Mutating a minibinder against BapB

The target is the BapB protein from Burkholderiaceae.

Target sequence: MQVDKTPDDTAAIEPARKLIAQLLCMPEARVSADQRLLDELAMDSLEILELSIKLEERWGITLDETILPRLETVRDVAVLIGQYM

Starting binder: SPEEEARRLLALFFLFFKLDIEADAKAGIVSRARVKERLRESVPRLRERLRGRVPDEDIDRAVEAAIARVDAAPSDDSAEDFKRVMSDMARDLQ

Predicted complex (target, then binder):
């Protein structure tokens, strides 16, 4: 049974949802883990820039051209946060 | 240093700006004129969002340099050419 040994990034879902909701000035309840950043939350380049600044300030995460394509959904941001926690 | 941080944040802006160019390309509306317009429209938001981290004059200078390079690009509607300009801007800022 692999459930106990599978990396569990769900602990970072709440921090990711909260961060993105604050950035977009919307209630946390309206940001779900499965929402796509560009297609569904409609984030543009400047909002992504602000996200990257906040990720670095809080968790020391440095986004670059190789990591950005991997961040499609809110859950992807949470997975990234979990790797630095 | 504050100067290195300013250059890094501007470099990130140009890298992320490629997402805006790609969105226009998917919509079939990419052009030199539209890329320049988006760059100019970004300046007030950049000034606001980066205040305290990047001086306004550094933002202005970087965006005008990017616009000049977009003007020099070989085609009027090649998303790949314009994205290359943004990658070059980001590289040169470091």
């Amino acid at each position: 049974m692999q459930v106990d040994k599978t990396p569990d990034d769900t602990a970072a879902i709440e921090p990711a949802r909260k961060l993105i909701a604050q950035l977009l000035c919307m209630p946390e309840a309206r940001v779900s883990a499965d929402q796509r950043l560009l297609d569904e939350l409609a984030m543009d380049s400047l909002e992504i820039l602000e996200l990257s600044i906040k990720l670095e300030e809080r968790w020391g995460i440095t986004l670059d051209e190789t990591i950005l394509p991997r961040l499609e959904t809110v859950r992807d941001v949470a997975v990234l946060i979990g790797q630095y926690m | 240093s504050p100067e290195e941080e300013a250059r890094r944040l501007l470099a990130l802006f140009f890298l992320f700006f490629k997402l805006d160019i790609e969105a226009d390309a998917k919509a079939g509306i990419v052009s030199r004129a539209r890329v320049k317009e988006r760059l100019r429209e970004s300046v007030p938001r950049l000034r606001e969002r980066l205040r305290g981290r990047v001086p306004d004059e550094d933002i202005d200078r970087a965006v005008e340099a990017a616009i000049a390079r977009v003007d020099a690009a070989p085609s009027d509607d090649s998303a790949e050419d314009f994205k290359r300009v943004m990658s070059d801007m980001a590289r040169d800022l470091q």

Every structure and outcome here reflects a prediction model's view of the interface, and none is a lab measurement.

The first step puts phenylalanine in place of the binder's Leu12, and valine in place of both Arg45 and Arg53. Leu12 grazes target Leu49, Ser52 and Leu63, while the arginines form salt bridges with target Asp44 and Glu57. Modelled in complex, the variant seems a weaker binder than the template, the best design so far. Phe12 packs on target Leu63, but both bridges vanish, a possible cost on this acidic surface.

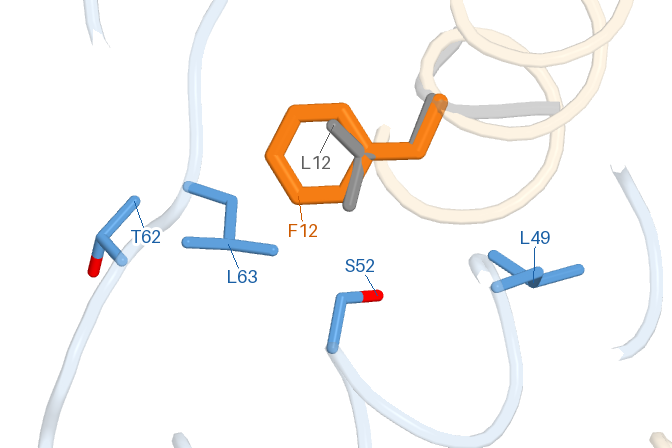
Phenylalanine in place of Leu12 near target Leu49, Ser52 and Leu63, with the old side chain gray, the new orange and target residues blue. These views use one predicted model apiece and draw its polar contacts as dashes; the discussion ignores those that don't recur across predictions.

Next comes alanine in place of Ser87, a fourth-helix binder residue with no steady target contact. By the model's reckoning, the variant binds about as well as the template. Alanine makes no lasting contact either, and the template stays.

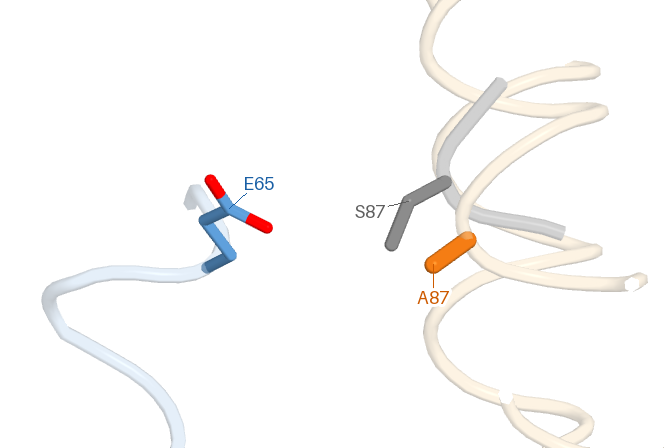
Alanine in place of Ser87, with target Glu65.

Isoleucine goes in place of the binder's Leu46, which packs from the second helix against the target's own Leu46. This leaves the predicted hold as it was. Isoleucine, similarly sized and nonpolar, keeps that contact.

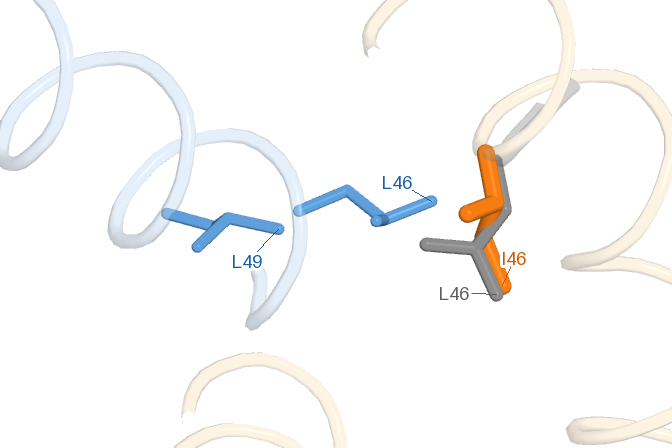
Isoleucine in place of Leu46, with target Leu46 and Leu49.

The same position takes glutamate in place of Leu46. This form is predicted to grip about as tightly as the template. Glu46 only brushes target Leu46 and Leu49, so close packing here seems dispensable in this template.

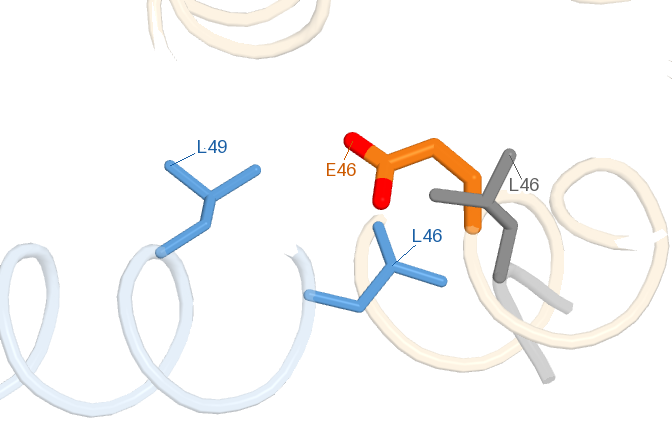
Glutamate in place of Leu46, with target Leu46 and Leu49.

The next step tries tyrosine in place of Phe16, which rests from the binder's first helix on target Ser45, Ile48, Leu49, Ser52 and Leu68. Binding holds steady, per the model. Tyrosine keeps these contacts and hydrogen-bonds to Ser52, perhaps just repaying the cost of taking its hydroxyl out of water. The starting design remains the template.

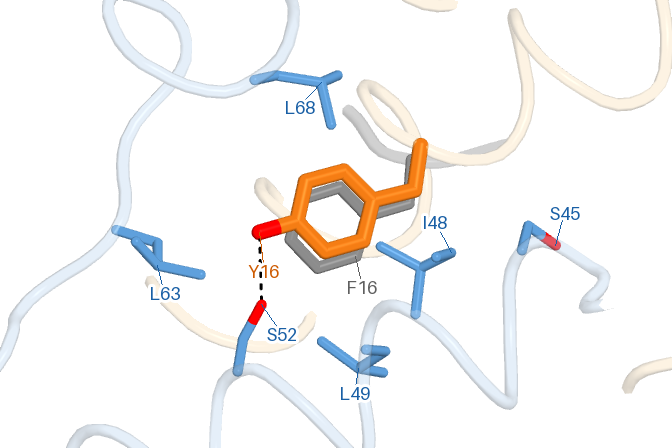
Tyrosine in place of Phe16, with target Ile48, Leu49, Ser52 and Leu68.

Isoleucine goes in place of the binder's Arg49, a second-helix residue salt-bridged to target Glu50. The modelled variant appears to be a stronger binder and becomes the template. Ile49 packs on target Leu46, Leu49 and Glu50, while binder Arg45 switches its bridge from Asp44 to Glu50. Covering the two leucines with a nonpolar side chain probably outweighs the lost charge pair.

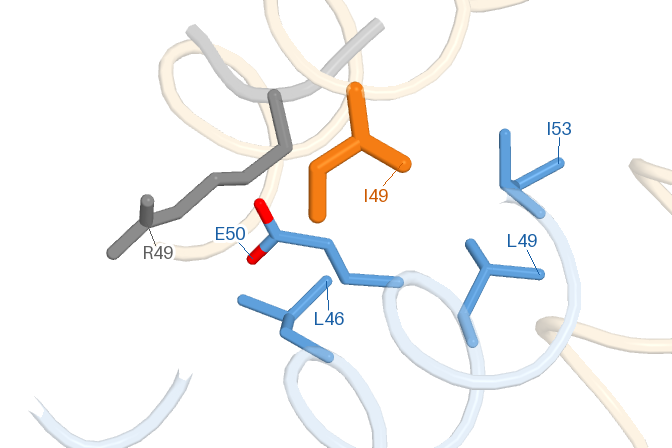
Isoleucine in place of Arg49, with target Leu46, Leu49 and Glu50.

The binder now takes tryptophan in place of Phe13, leucine in place of Phe16 and methionine in place of Arg45. Phe13 touches target Leu46 and Leu49; Phe16 touches Ser45, Ile48, Leu49 and Leu68; Arg45 touches Leu46 and pairs with Glu50. The model reckons this variant a stronger binder, and all three mutations carry forward. Trp13 adds packing and a hydrogen bond to target Ser45, Leu16 keeps the same partners, and Met45 retains Leu46 without the bridge. The larger, hydrogen-bonding indole ring may help, but no mutation can be credited alone.

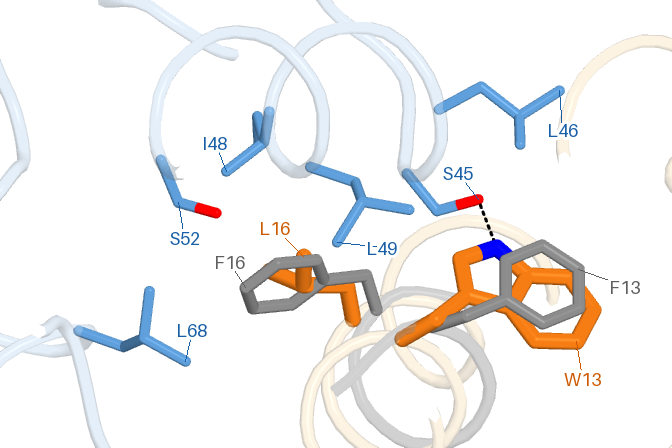
Leucine in place of Phe16 and tryptophan in place of Phe13, with target Ser45, Leu46, Ile48, Leu49 and Leu68.

The next step puts phenylalanine in place of the binder's Leu16, arginine in place of Met45 and valine in place of Ile59. The first two hold the contacts just described, and Ile59, in the third helix, has no steady one. The predicted hold is about unchanged, so the template stays. Phe16 meets the same residues and Arg45 regains target Glu50, though binder Leu9 and Arg53 slip off target Ile53. Positions 16 and 45 appear to accept either side chain.

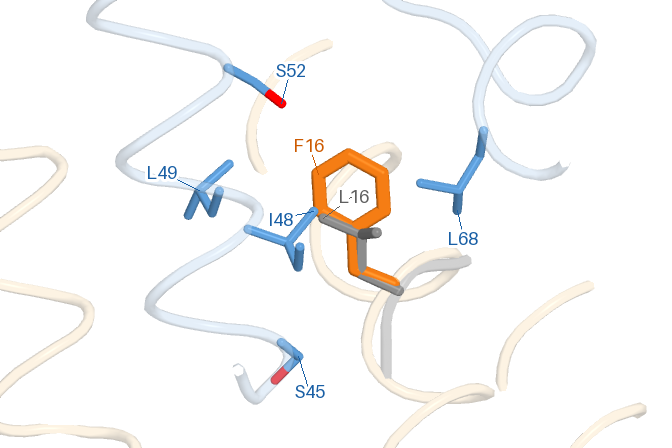
Phenylalanine in place of Leu16, with target Ser45, Ile48, Leu49 and Leu68.

Asparagine goes in place of the binder's Trp13, phenylalanine in place of Leu19 and isoleucine in place of Leu46. Trp13 spans target Ser45, Leu46 and Leu49, Leu19 touches target Leu38, and Leu46 meets its namesake. This form is predicted to grip far less tightly. The model cannot place it with confidence, so its contacts are unknown. Swapping a broad ring for a small polar group is a plausible cause, but the other mutations may contribute.

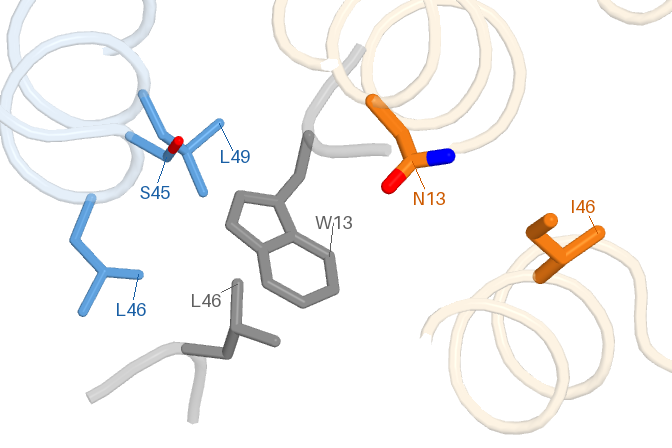
Asparagine in place of Trp13 and isoleucine in place of Leu46, with target Ser45, Leu46 and Leu49.

Another step tries phenylalanine in place of the binder's Trp13, tyrosine in place of Leu16 and asparagine in place of Asp20. All three original residues touch target Ser45, with Asp20 hydrogen-bonding to both its side chain and backbone. Binding drops, per the model. Tyr16 bonds to target Ser52, but of these Ser45 contacts only one hydrogen bond from Asn20 survives. Binder Ile49 and Leu50 also leave target Leu49, and together these losses may explain the drop.

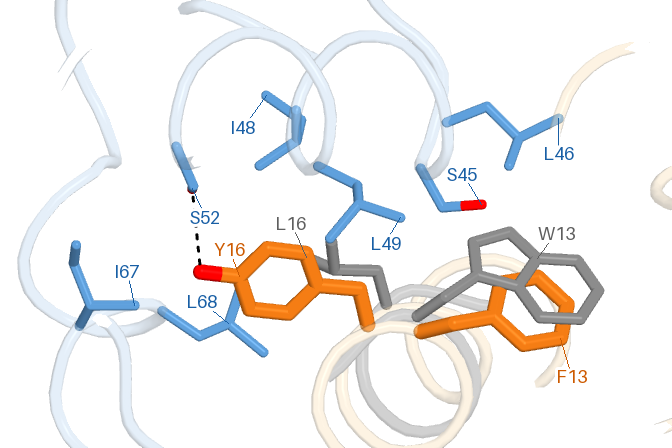
Tyrosine in place of Leu16 and phenylalanine in place of Trp13, with target Ser45, Leu46, Leu49 and Ser52.

Phenylalanine goes in place of the binder's Leu46, which still lies against target Leu46. In the modelled complex, the variant seems a weaker binder. The ring packs on target Leu49 instead, and binder Ser42 also loses target Leu46. Since isoleucine and glutamate are tolerated on the starting design, bulk is the likely problem.

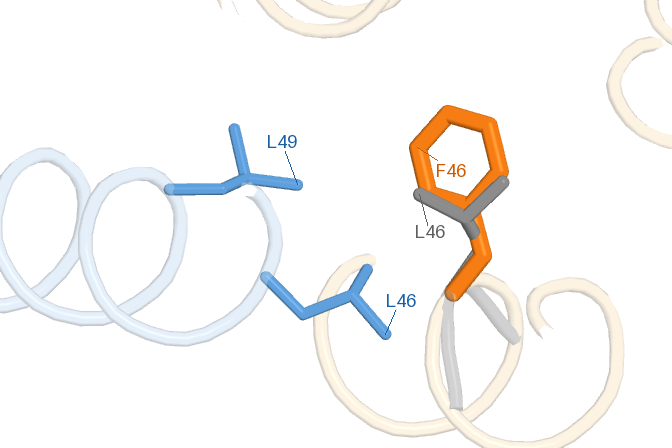
Phenylalanine in place of Leu46, with target Leu46 and Leu49.

Next is lysine in place of the binder's Glu5, which sits near the like charge of target Glu56. By the model's reckoning, binding matches the template's. Lys5 finds no steady partner, suggesting that charge matters little here.

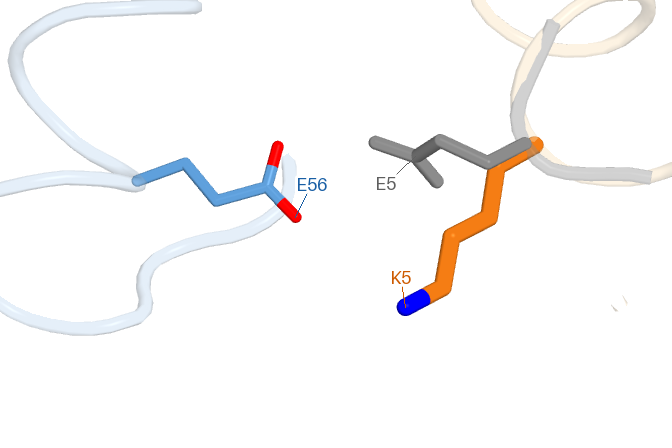
Lysine in place of Glu5, with target Glu56.

The binder takes alanine in place of Arg8, and phenylalanine in place of both Trp13 and Leu16. Arg8 bridges to target Glu56 and touches Thr62, while the other two cover the patch around target Leu49. This leaves the predicted hold much as it was, and the template stays. Ala8 loses contact and Phe13 lacks the Ser45 bond, but Phe16 adds target Ile67 and binder Leu19 reaches Leu68. The new packing may compensate; neither Arg8 nor Trp13 looks essential.

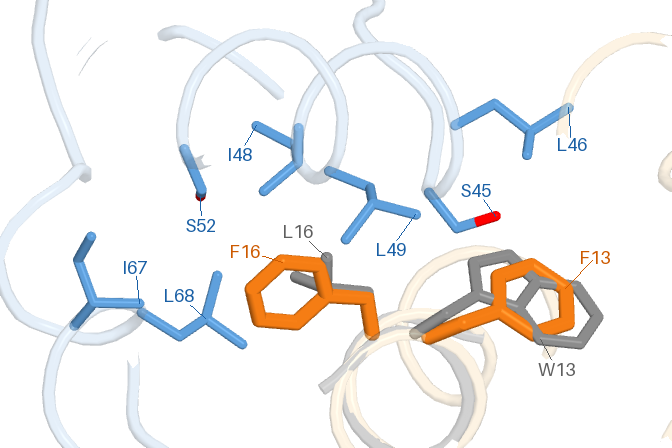
Phenylalanine in place of Leu16 and Trp13, with target Ser45, Leu46, Leu49, Ile67 and Leu68.

Arginine goes in place of the binder's Leu15, which leans on Glu65 in a target loop. This form is expected to grip about as tightly as the template. A salt bridge to Glu65 replaces the packing, apparently an even trade.

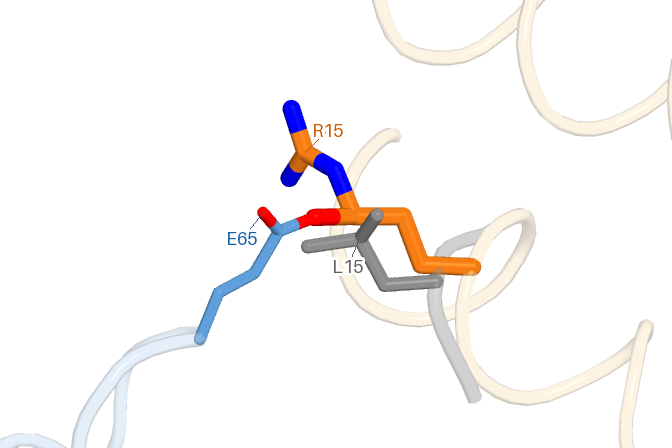
Arginine in place of Leu15, with target Glu65.

The next step tries isoleucine in place of both Leu9 and Leu46 of the binder, and threonine in place of Ile49. Leu9 touches target Ile53, Leu46 its namesake, and Ile49 target Leu46, Leu49 and Glu50. Predicted binding falls. Positions 46 and 49 keep their partners, but Ile9 loses contact and binder Trp13 lets go of target Ser45 and Leu46. Thinner nonpolar cover, including the smaller, more polar threonine, may be responsible.

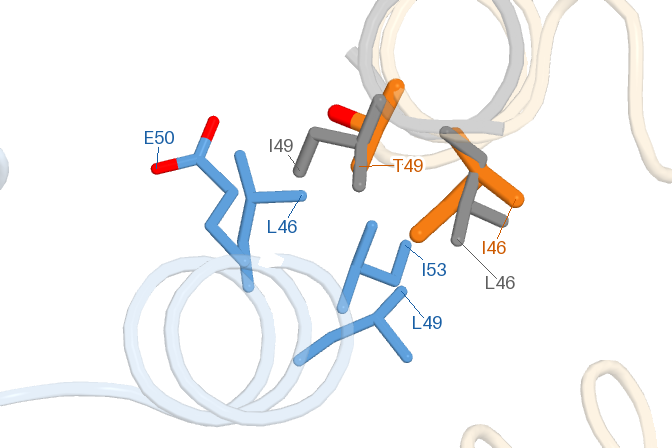
Threonine in place of Ile49 and isoleucine in place of Leu46, with target Leu46, Leu49, Glu50 and Ile53.

Histidine goes in place of the binder's Leu16, which packs on target Ser45, Ile48, Leu49 and Leu68. The modelled variant appears to bind more weakly. His16 keeps those contacts and hydrogen-bonds to target Ser52, so contacts alone do not explain this. Its ring is probably too polar for a site that accepts leucine, phenylalanine and, on the starting design, tyrosine.

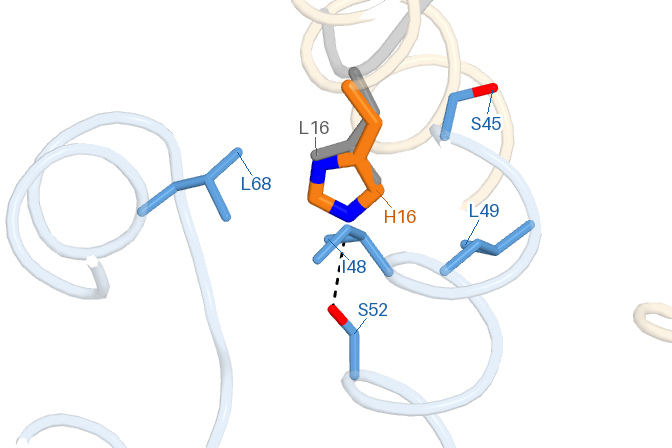
Histidine in place of Leu16, with target Ile48, Leu49, Ser52 and Leu68.

The best design overall carries Trp13, Leu16, Met45 and Ile49. Its interface is modelled with confidence, and it is predicted to bind far better than the starting design.

Final binder: SPEEEARRLLALWFLLFKLDIEADAKAGIVSRARVKERLRESVPMLREILRGRVPDEDIDRAVEAAIARVDAAPSDDSAEDFKRVMSDMARDLQ

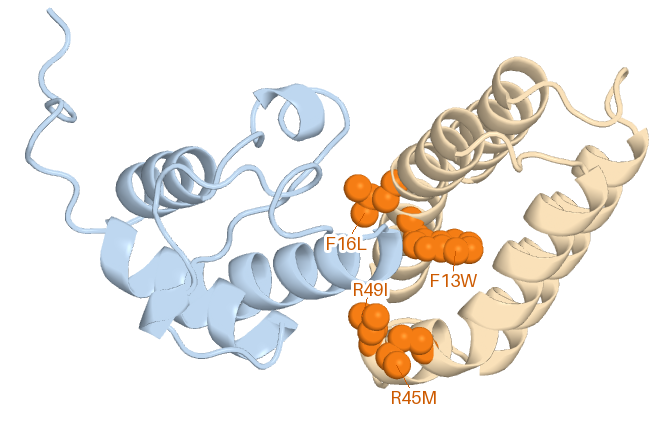
The final complex, with the target pale blue, the binder pale orange and side chains that differ from the start as orange spheres.

The predictions favor nonpolar cover over target Leu46, Ile48, Leu49 and Leu68. On the binder, that means tryptophan or phenylalanine at 13, leucine or phenylalanine at 16, and isoleucine rather than arginine at 49. Asp20, bonded to target Ser45, and Leu9, against target Ile53, seem worth keeping, as does Arg53 beside target Glu56 and Glu57, though none is tested alone. Position 45 accepts methionine or arginine, and adding positive charge at 5 or 15 brings no predicted gain. The predictions disfavor histidine at 16 and phenylalanine at 46, and, less certainly, small polar residues at 13 or 49.